Target, the ATP synthase F1 complex delta/epsilon subunit N-terminal domain-containing protein from Bacteroidota: MTVEIVTPEATLLSGEASQVLVPGSKSPFAMRENHQAIVSSLTPGVVKITRPNGEEVRVRISGNSVVEQHANRVVIVAQEAEMAE

Starting binder, a 124-residue nanobody (VHH): QVQLQESGGGLVQTGGSLRLSCKASGRTSDILLVAWSRQAPGKQREFVASILFLGDRTYYSGSVKGRFTVSRDNAKETVYLQMNDLKPEDSAVYYCAAGLPGLEYYLGGDNGYWGRGTQVTVSS

Computed backbone of the complex, before any changes:
Amino acid sequence: MTVEIVTPEATLLSGEASQVLVPGSKSPFAMRENHQAIVSSLTPGVVKITRPNGEEVRVRISGNSVVEQHANRVVIVAQEAEMAE
Amino acid sequence: QVQLQESGGGLVQTGGSLRLSCKASGRTSDILLVAWSRQAPGKQREFVASILFLGDRTYYSGSVKGRFTVSRDNAKETVYLQMNDLKPEDSAVYYCAAGLPGLEYYLGGDNGYWGRGTQVTVSS
Repeated sequence: MTVEIVTPEATLLSGEASQVLVPGSKSPFAMRENHQAIVSSLTPGVVKITRPNGEEVRVRISGNSVVEQHANRVVIVAQEAEMAE
Repeated sequence: QVQLQESGGGLVQTGGSLRLSCKASGRTSDILLVAWSRQAPGKQREFVASILFLGDRTYYSGSVKGRFTVSRDNAKETVYLQMNDLKPEDSAVYYCAAGLPGLEYYLGGDNGYWGRGTQVTVSS
């Protein structure tokens, strides 16, 4: 599964993931391979990406943000995004 | 509030083309994406195509990739679905939906911020 985090200025992060956890507007949810196709708005918060090797990467998002997942591709579009700890 | 209206459907022969329109009205400045889905009688609604407004990224289901093109016209606040090389299995009611802050859509499911739809019928 691939993940991409995009802002108006640039792609902040792109690569392989085994799991992507997002702050969905109703509740946090996780996407893995063969997840049902979804488009969801996101609340400000932290996206947690688990790489295939188990490494975790965190990205803080704010402003109007959305995630789209289809065909094992996850795209997060955020107004503002930065790497977080 | 955002309201969406689909148009451009009709009857067309196999191999033909149609262009669908999704015109948005109301508070359109918050739209983050537009998605197209379709539903044939007795079947589940299925994802067709989407366009993310930030970065102009487009996505297609495997059944329509290479034949359908989604595009937008910001000046008219309209998203288009150009459908080429139409087949009888493309016959369905086509719906558009806007992705807005605070909303959630399952693109392959029956969840509900879709317009009234426009009928596309492809004859053999």

The site considered here comprised the target's strand residues F29, I38, V39, S40, S41, V66, E68, H70, V75 and V77, and its loop residues S25, K26, Q36 and A37. Residues are numbered sequentially along each chain, without an antibody scheme. All structures and outcomes below are unverified computational predictions, not measurements. The starting nanobody, which served as the first lead, could not be placed reliably on the target.

## Step 1: L32A+G102R+L103Y+Y105W

Variant L32A+G102R+L103Y+Y105W had a lower predicted affinity than the current lead. It shortened a CDR1 leucine and put three larger side chains into CDR3. Neither design had a dependable binding mode, so no contact could account for the decline.

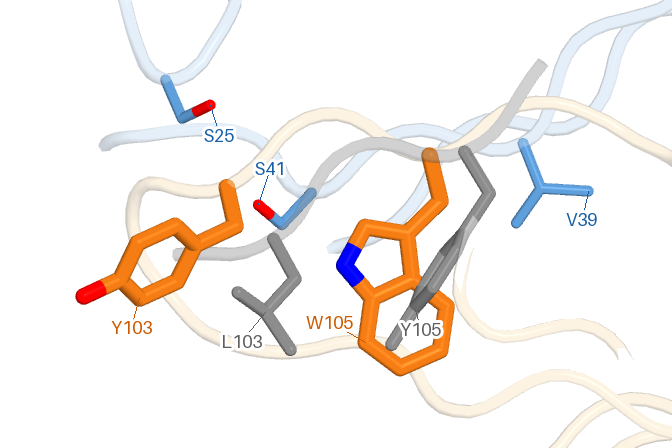
L103Y and Y105W with target S25, V39 and S41; in the close-ups, old side chains are gray, new ones orange and target residues blue. These views use one predicted model apiece and draw its polar contacts as dashes; a bond that most other predictions lack is treated as absent in the text.

## Step 2: L100P+P101R+G102Y+G109N

For L100P+P101R+G102Y+G109N, the model indicated impaired binding. Shifting a proline and replacing two glycines would alter the shapes open to CDR3, but the placement remained too uncertain to explain the result.

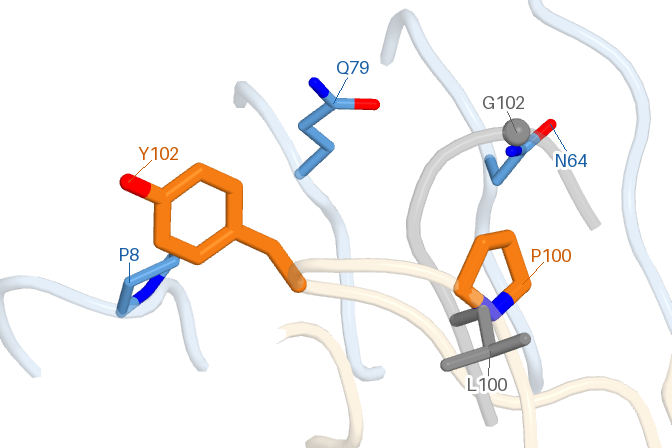
G102Y and L100P with target P8, N64 and Q79, the old binder overlaid on the new pose.

## Step 3: Y59P+P101G+E104S+Y106D

Y59P+P101G+E104S+Y106D was predicted to disfavor complex formation. CDR2 and CDR3 each lost an aromatic ring, and CDR3 exchanged a rigid proline for a flexible glycine. Again, no trustworthy contacts emerged.

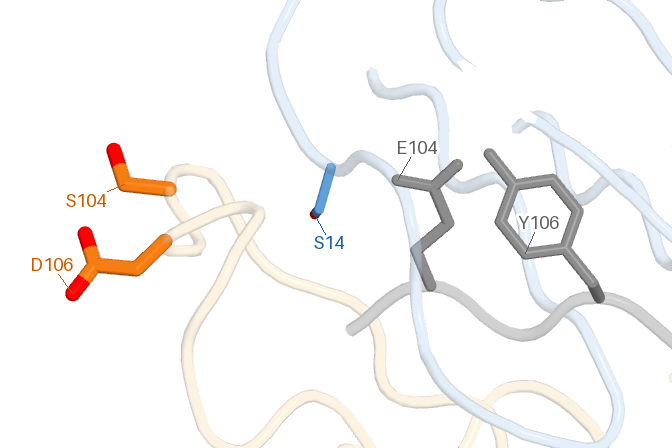
E104S and Y106D with target S14, the old binder overlaid on the new pose.

## Step 4: L52N+L103M+Y106S+L107A

According to the prediction, L52N+L103M+Y106S+L107A made the binder worse at holding the target. The mutations mostly stripped hydrophobic surface from CDR2 and CDR3. This may have left less to bury, although there was no settled interface to confirm it.

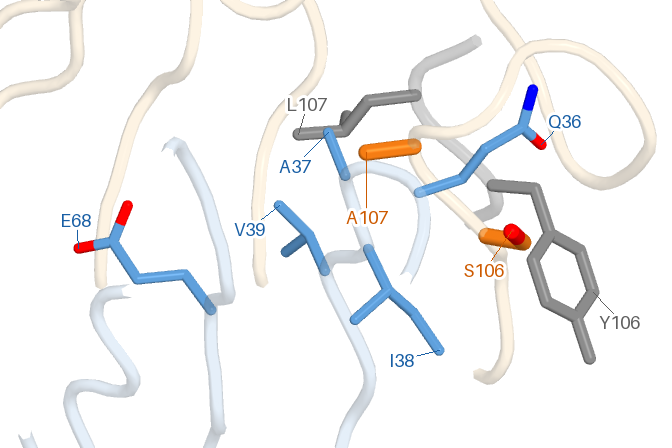
L107A and Y106S with target Q36, A37, I38, V39 and E68.

## Step 5: L33Y+P101T+L103T

When L33Y+P101T+L103T was introduced, computed binding stayed about level. An aromatic ring in CDR1 and two threonines in CDR3 left the orientation unresolved, and the starting design was retained.

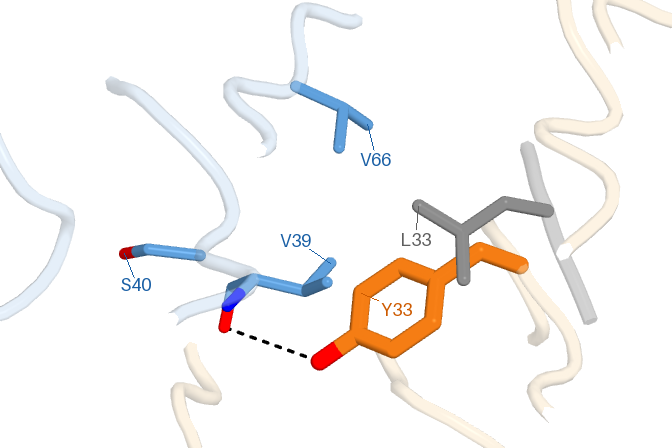
L33Y with target V39, S40 and V66.

## Step 6: L33G+S50N+L52Y

In the L33G+S50N+L52Y variant, modelled recognition of the target was poorer than in the current lead. CDR1 lost a side chain while two in CDR2 grew. Without a reliable complex, the cause remained unknown.

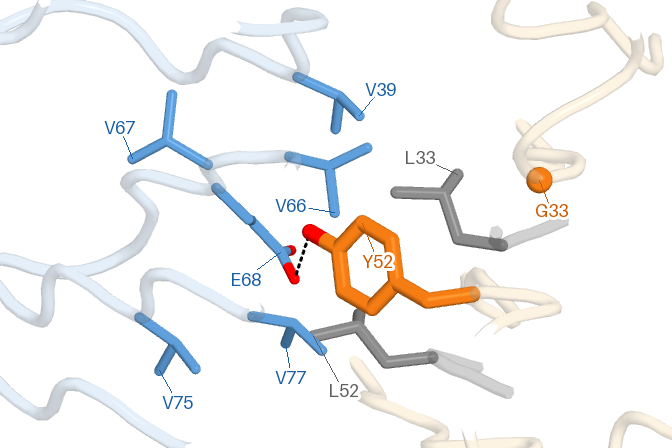
L52Y and L33G with target V39, V66, E68 and V77.

## Step 7: Y59I+L103R+E104I+Y105I

Variant Y59I+L103R+E104I+Y105I had a far higher predicted affinity and became the current lead. A well-defined complex appeared for the first time. In CDR2, I59 rested against target E68 and V75. In CDR3, R103 and I104 brushed the target around V39 and S40, while I105 formed a main-chain hydrogen bond with the main chain of target V39.

Unchanged binder residues also engaged. L107 bonded in the same way to target A37, and G102 hydrogen-bonded through its backbone to target S41. This pattern suggested that CDR3 lay along the target strand much as one β-strand pairs with another. Isoleucine favors an extended backbone, and replacing the binder's E104 removed a charge near a partly hydrophobic surface. Either could have helped, but the four mutations were not tested separately.

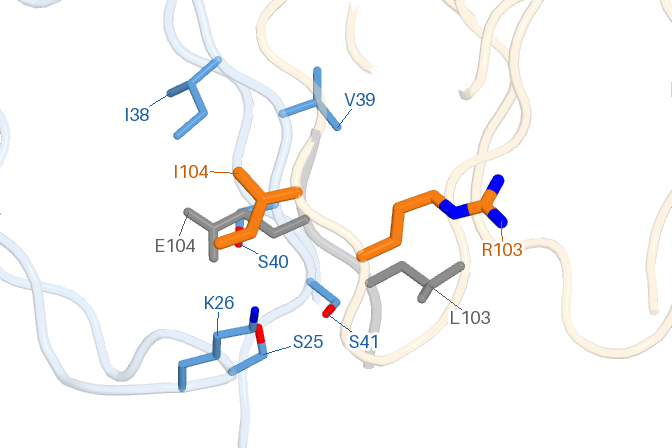
E104I and L103R with target S25, V39, S40 and S41.

## Step 8: D56S+P101K+Y106N

For D56S+P101K+Y106N, the model indicated severely impaired binding, and the defined complex was lost. In the current lead, binder D56 had no persistent target contact, P101 only grazed target S41, and Y106 lay against target Q36 and I38. Removing the ring was the most visible change at the interface, but the other two mutations could have altered loop shape.

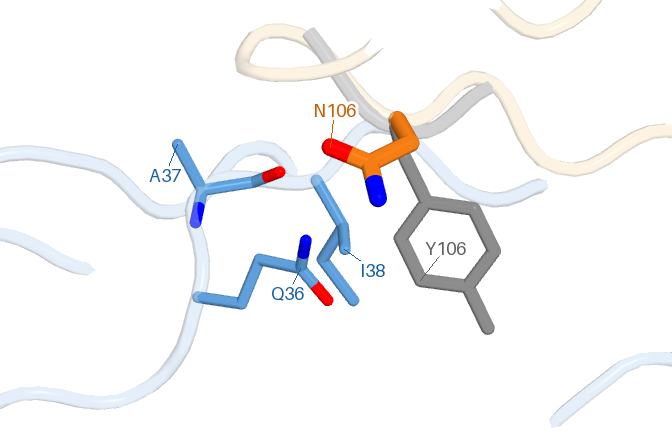
Y106N with target Q36, A37 and I38.

## Step 9: L32G+L54I+P101K

L32G+L54I+P101K was predicted to strongly disfavor complex formation. Binder L32 had packed against target N64 and V66, and L54 against target P8, V77, A78 and Q79. Glycine removed the first side chain, isoleucine reshaped the second, and lysine added charge near target S41. No dependable placement survived, plausibly because hydrophobic support outside CDR3 was disturbed.

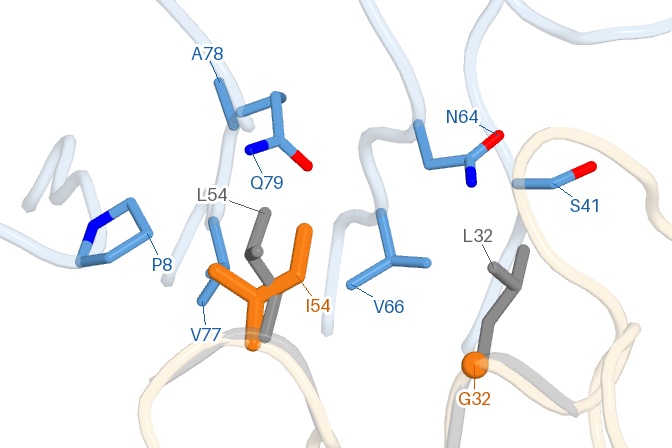
L54I and L32G with target P8, N64, V66 and V77, the variant overlaid on the earlier pose.

## Step 10: R57K+L100I+I105Y+L107F

According to the prediction, R57K+L100I+I105Y+L107F made the binder much worse at holding the target, leaving its position uncertain. Binder R57 had formed a salt bridge with target E4 and packed on V75 and V77, despite the like charge of target R73 nearby. Binder L100 had been peripheral.

Binder I105 and L107, however, had both paired with the target backbone, and L107 had also covered target A37, I38, V39 and E68. Aromatic rings can leave backbone bonding groups intact yet prevent the close approach those bonds require, which may have happened here.

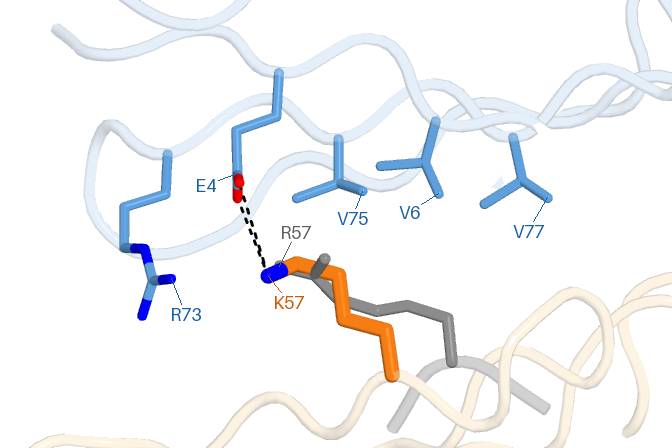
R57K with target E4, R73, V75 and V77.

## Step 11: Y106N

When Y106N was introduced alone, computed binding stayed about the same, and the current lead was kept. The tyrosine's packing on target Q36 and I38 gave way to light asparagine contacts with Q36, A37 and I38. Elsewhere, binder F47 gained contact with target E68, and binder R57 was no longer close to target R73, changes that may have compensated. The ring therefore appeared dispensable, and Y106N alone could not explain step 8.

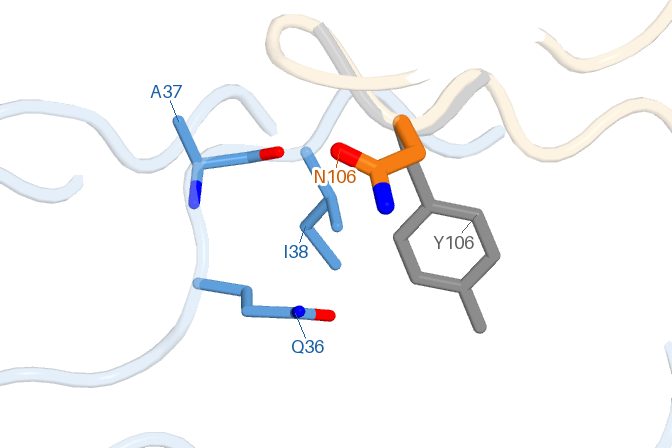
Y106N with target Q36, A37 and I38.

## Step 12: G102S+Y106Q+L107G

In the G102S+Y106Q+L107G variant, modelled recognition was far poorer than in the current lead, with no reliable complex. Since binder position 106 had tolerated an amide, the other mutations were likelier causes. Serine may have hindered the turn that let binder G102 bond to target S41, while L107G deleted a side chain covering the target's A37–V39 segment.

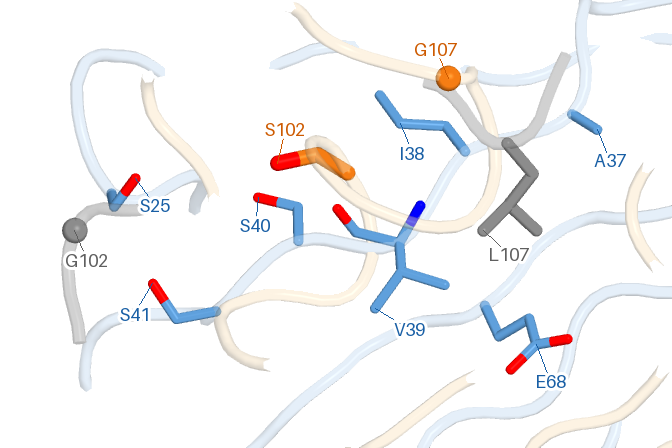
L107G and G102S with target A37, I38, V39 and S41, the variant overlaid on the earlier pose.

## Step 13: L54N+P101K+N111Y

Variant L54N+P101K+N111Y had a higher predicted affinity and became the current lead. Binder N54 gave up the leucine's packing on target P8, V77, A78 and Q79 and only skimmed N64. Binder K101 grazed target S41 as the proline had, and position 111 made no lasting contact before or after.

The interface also rearranged. Binder L32 left target N64 and gained V39, S40 and S41, while binder L33 and F47 lost contact with target V66 and H70, respectively. Closer packing of CDR1 on the strand held by CDR3 may explain the gain, though no single mutation could be credited. The result also showed that P101K was not invariably harmful and that the leucine at binder position 54 could be spared, making L32G the stronger suspect in step 9.

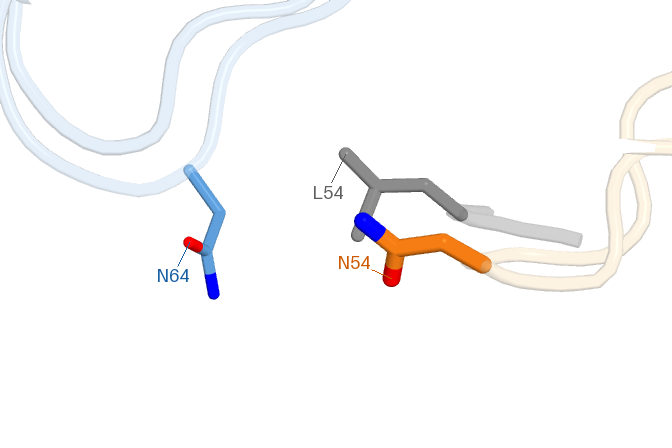
L54N with target N64, the old binder overlaid on the new pose.

## Step 14: G112D

For G112D, the model indicated improved binding, and the mutation was carried into the current lead. Neither glycine nor aspartate made steady contact with the target, but binder R103 gained a backbone hydrogen bond to target S40. The effect was presumably indirect: aspartate is less flexible than glycine and may have steadied CDR3 from its base.

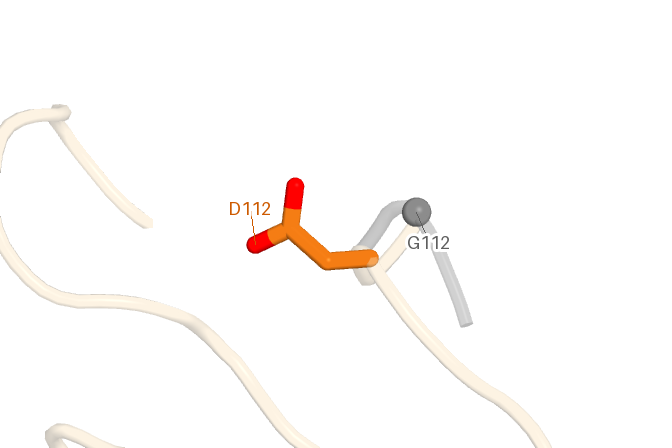
G112D, with no target residue close enough to be drawn.

## Step 15: K101L+I105K+L107I

K101L+I105K+L107I was predicted to strongly disfavor complex formation, and no clear binding mode remained. Binder K101 had contributed little direct contact, whereas I105 and L107 had bonded to the backbone of target V39 and A37. Lysine brought charge and a weaker strand preference to binder position 105. Isoleucine at 107 branched closer to the backbone than leucine and may have fitted less well against target A37–V39.

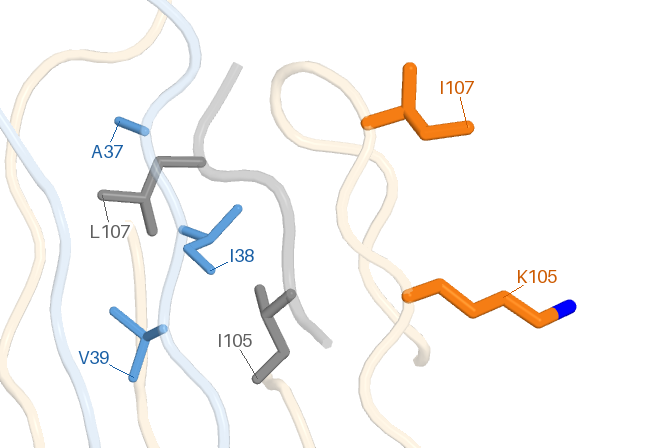
L107I and I105K with target A37, I38 and V39, the variant overlaid on the earlier pose.

## Step 16: R57K+I59K+G102H+Y106K

According to the prediction, R57K+I59K+G102H+Y106K made the binder much worse at holding the target. In the current lead, binder R57 now formed its salt bridge with target E68 and packed on V77, while I59 lay against target E68 and H70. The variant could not be placed reliably, so added positive charge near target E68 brought no evident benefit. Lysine lacks both arginine's flat guanidinium group and isoleucine's compact shape, which may have mattered. Crowding by binder H102 near target S41, or charge from K106 beside target I38, could also have contributed.

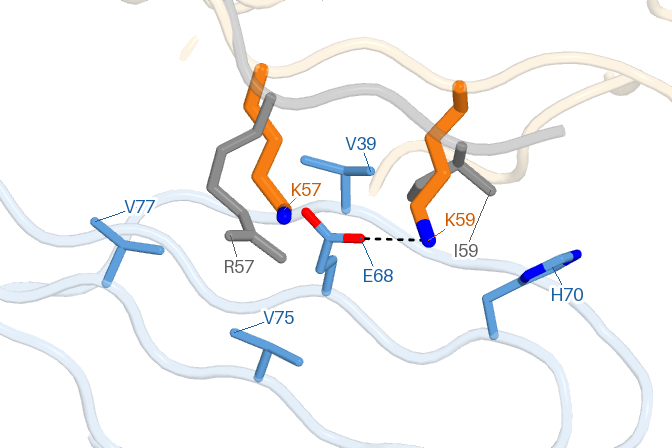
R57K and I59K with target E68, H70, V75 and V77.

## Step 17: L52W+G102V+L107F

When L52W+G102V+L107F was introduced, computed binding fell sharply and the complex became ill-defined. Each mutation enlarged a binder residue already in contact: L52 on target V66, G102 at S41, and L107 along A37–V39. These positions probably offered little spare room, although their individual effects could not be separated.

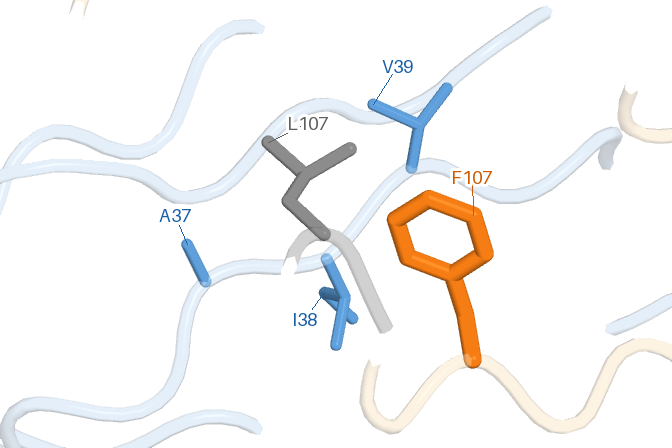
L107F with target A37, I38 and V39, the variant overlaid on the earlier pose.

## Step 18: K101G+G102M+Y106R

In the K101G+G102M+Y106R variant, modelled recognition was far poorer than in the current lead, although a defined complex persisted. The backbone hydrogen bond to target S41 passed from binder position 102 to the new G101, while M102 only brushed target S25, K26 and S41. Binder R106 kept contact with target Q36 but not I38.

Binder L52 gained packing on target V39, and L107 a backbone hydrogen bond to Q36. Against this, binder R103 lost its bond to target S40, L107 its packing on I38, and R57 its packing on E68. Moving the glycine by one position apparently disturbed the alignment of CDR3 along the strand.

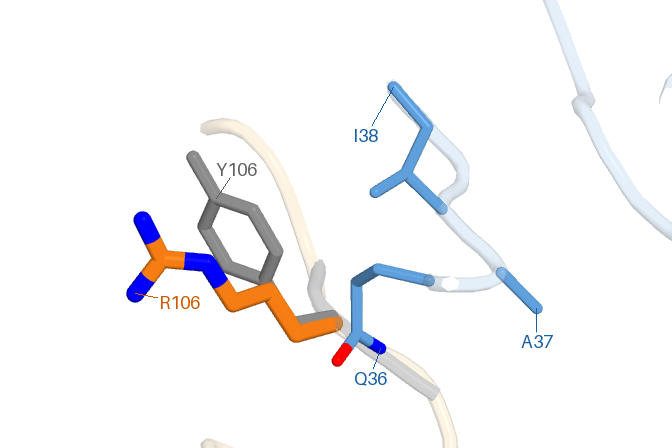
Y106R with target Q36, A37 and I38.

## The resulting design

The best design was that of step 14, which carried L54N+Y59I+P101K+L103R+E104I+Y105I+N111Y+G112D. It had a confidently modelled interface and was predicted to bind far better than the starting nanobody.

Final sequence: QVQLQESGGGLVQTGGSLRLSCKASGRTSDILLVAWSRQAPGKQREFVASILFNGDRTIYSGSVKGRFTVSRDNAKETVYLQMNDLKPEDSAVYYCAAGLKGRIIYLGGDYDYWGRGTQVTVSS

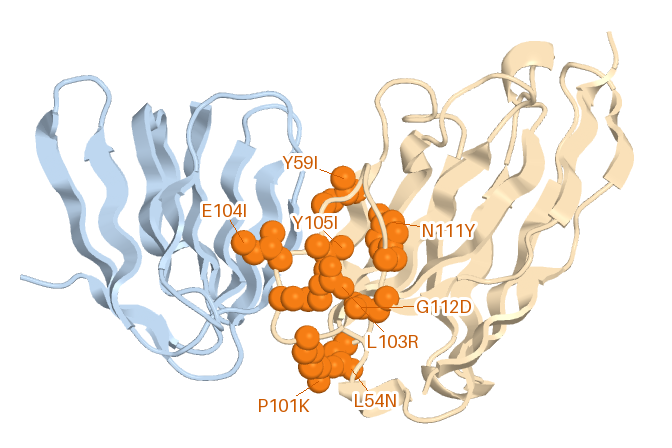
The whole final complex, with the target pale blue, the binder pale orange and side chains that differ from the start as orange spheres.

## What the target asks of a binder

The predictions favored a CDR3 running along target A37–S41, with hydrogen bonds from binder G102 to S41, R103 to S40, I105 to V39 and L107 to A37. The preferred binder side chains were glycine at 102, isoleucine at 104 to cover target F29, I38 and S40, isoleucine at 105, and leucine at 107 to cover A37–V39. Binder Y106 lay on target Q36 and I38, but asparagine served about equally well when tested alone.

Around this core, the model favored medium-sized aliphatic side chains: binder L32 on target V39–S41, L33 on V39, L52 on V66, and I59 on E68 and H70. Binder R57 supplied a salt bridge to target E68 and packing on V77. Away from the interface, aspartate was preferred to glycine at binder position 112.

The predictions argued against adding a side chain at binder position 102, placing an aromatic or charged residue at 105, resizing or reshaping L107, stripping L32, or substituting lysine at 57 or 59. Because these mutations always came with others, they mark likely risks rather than individually established rules.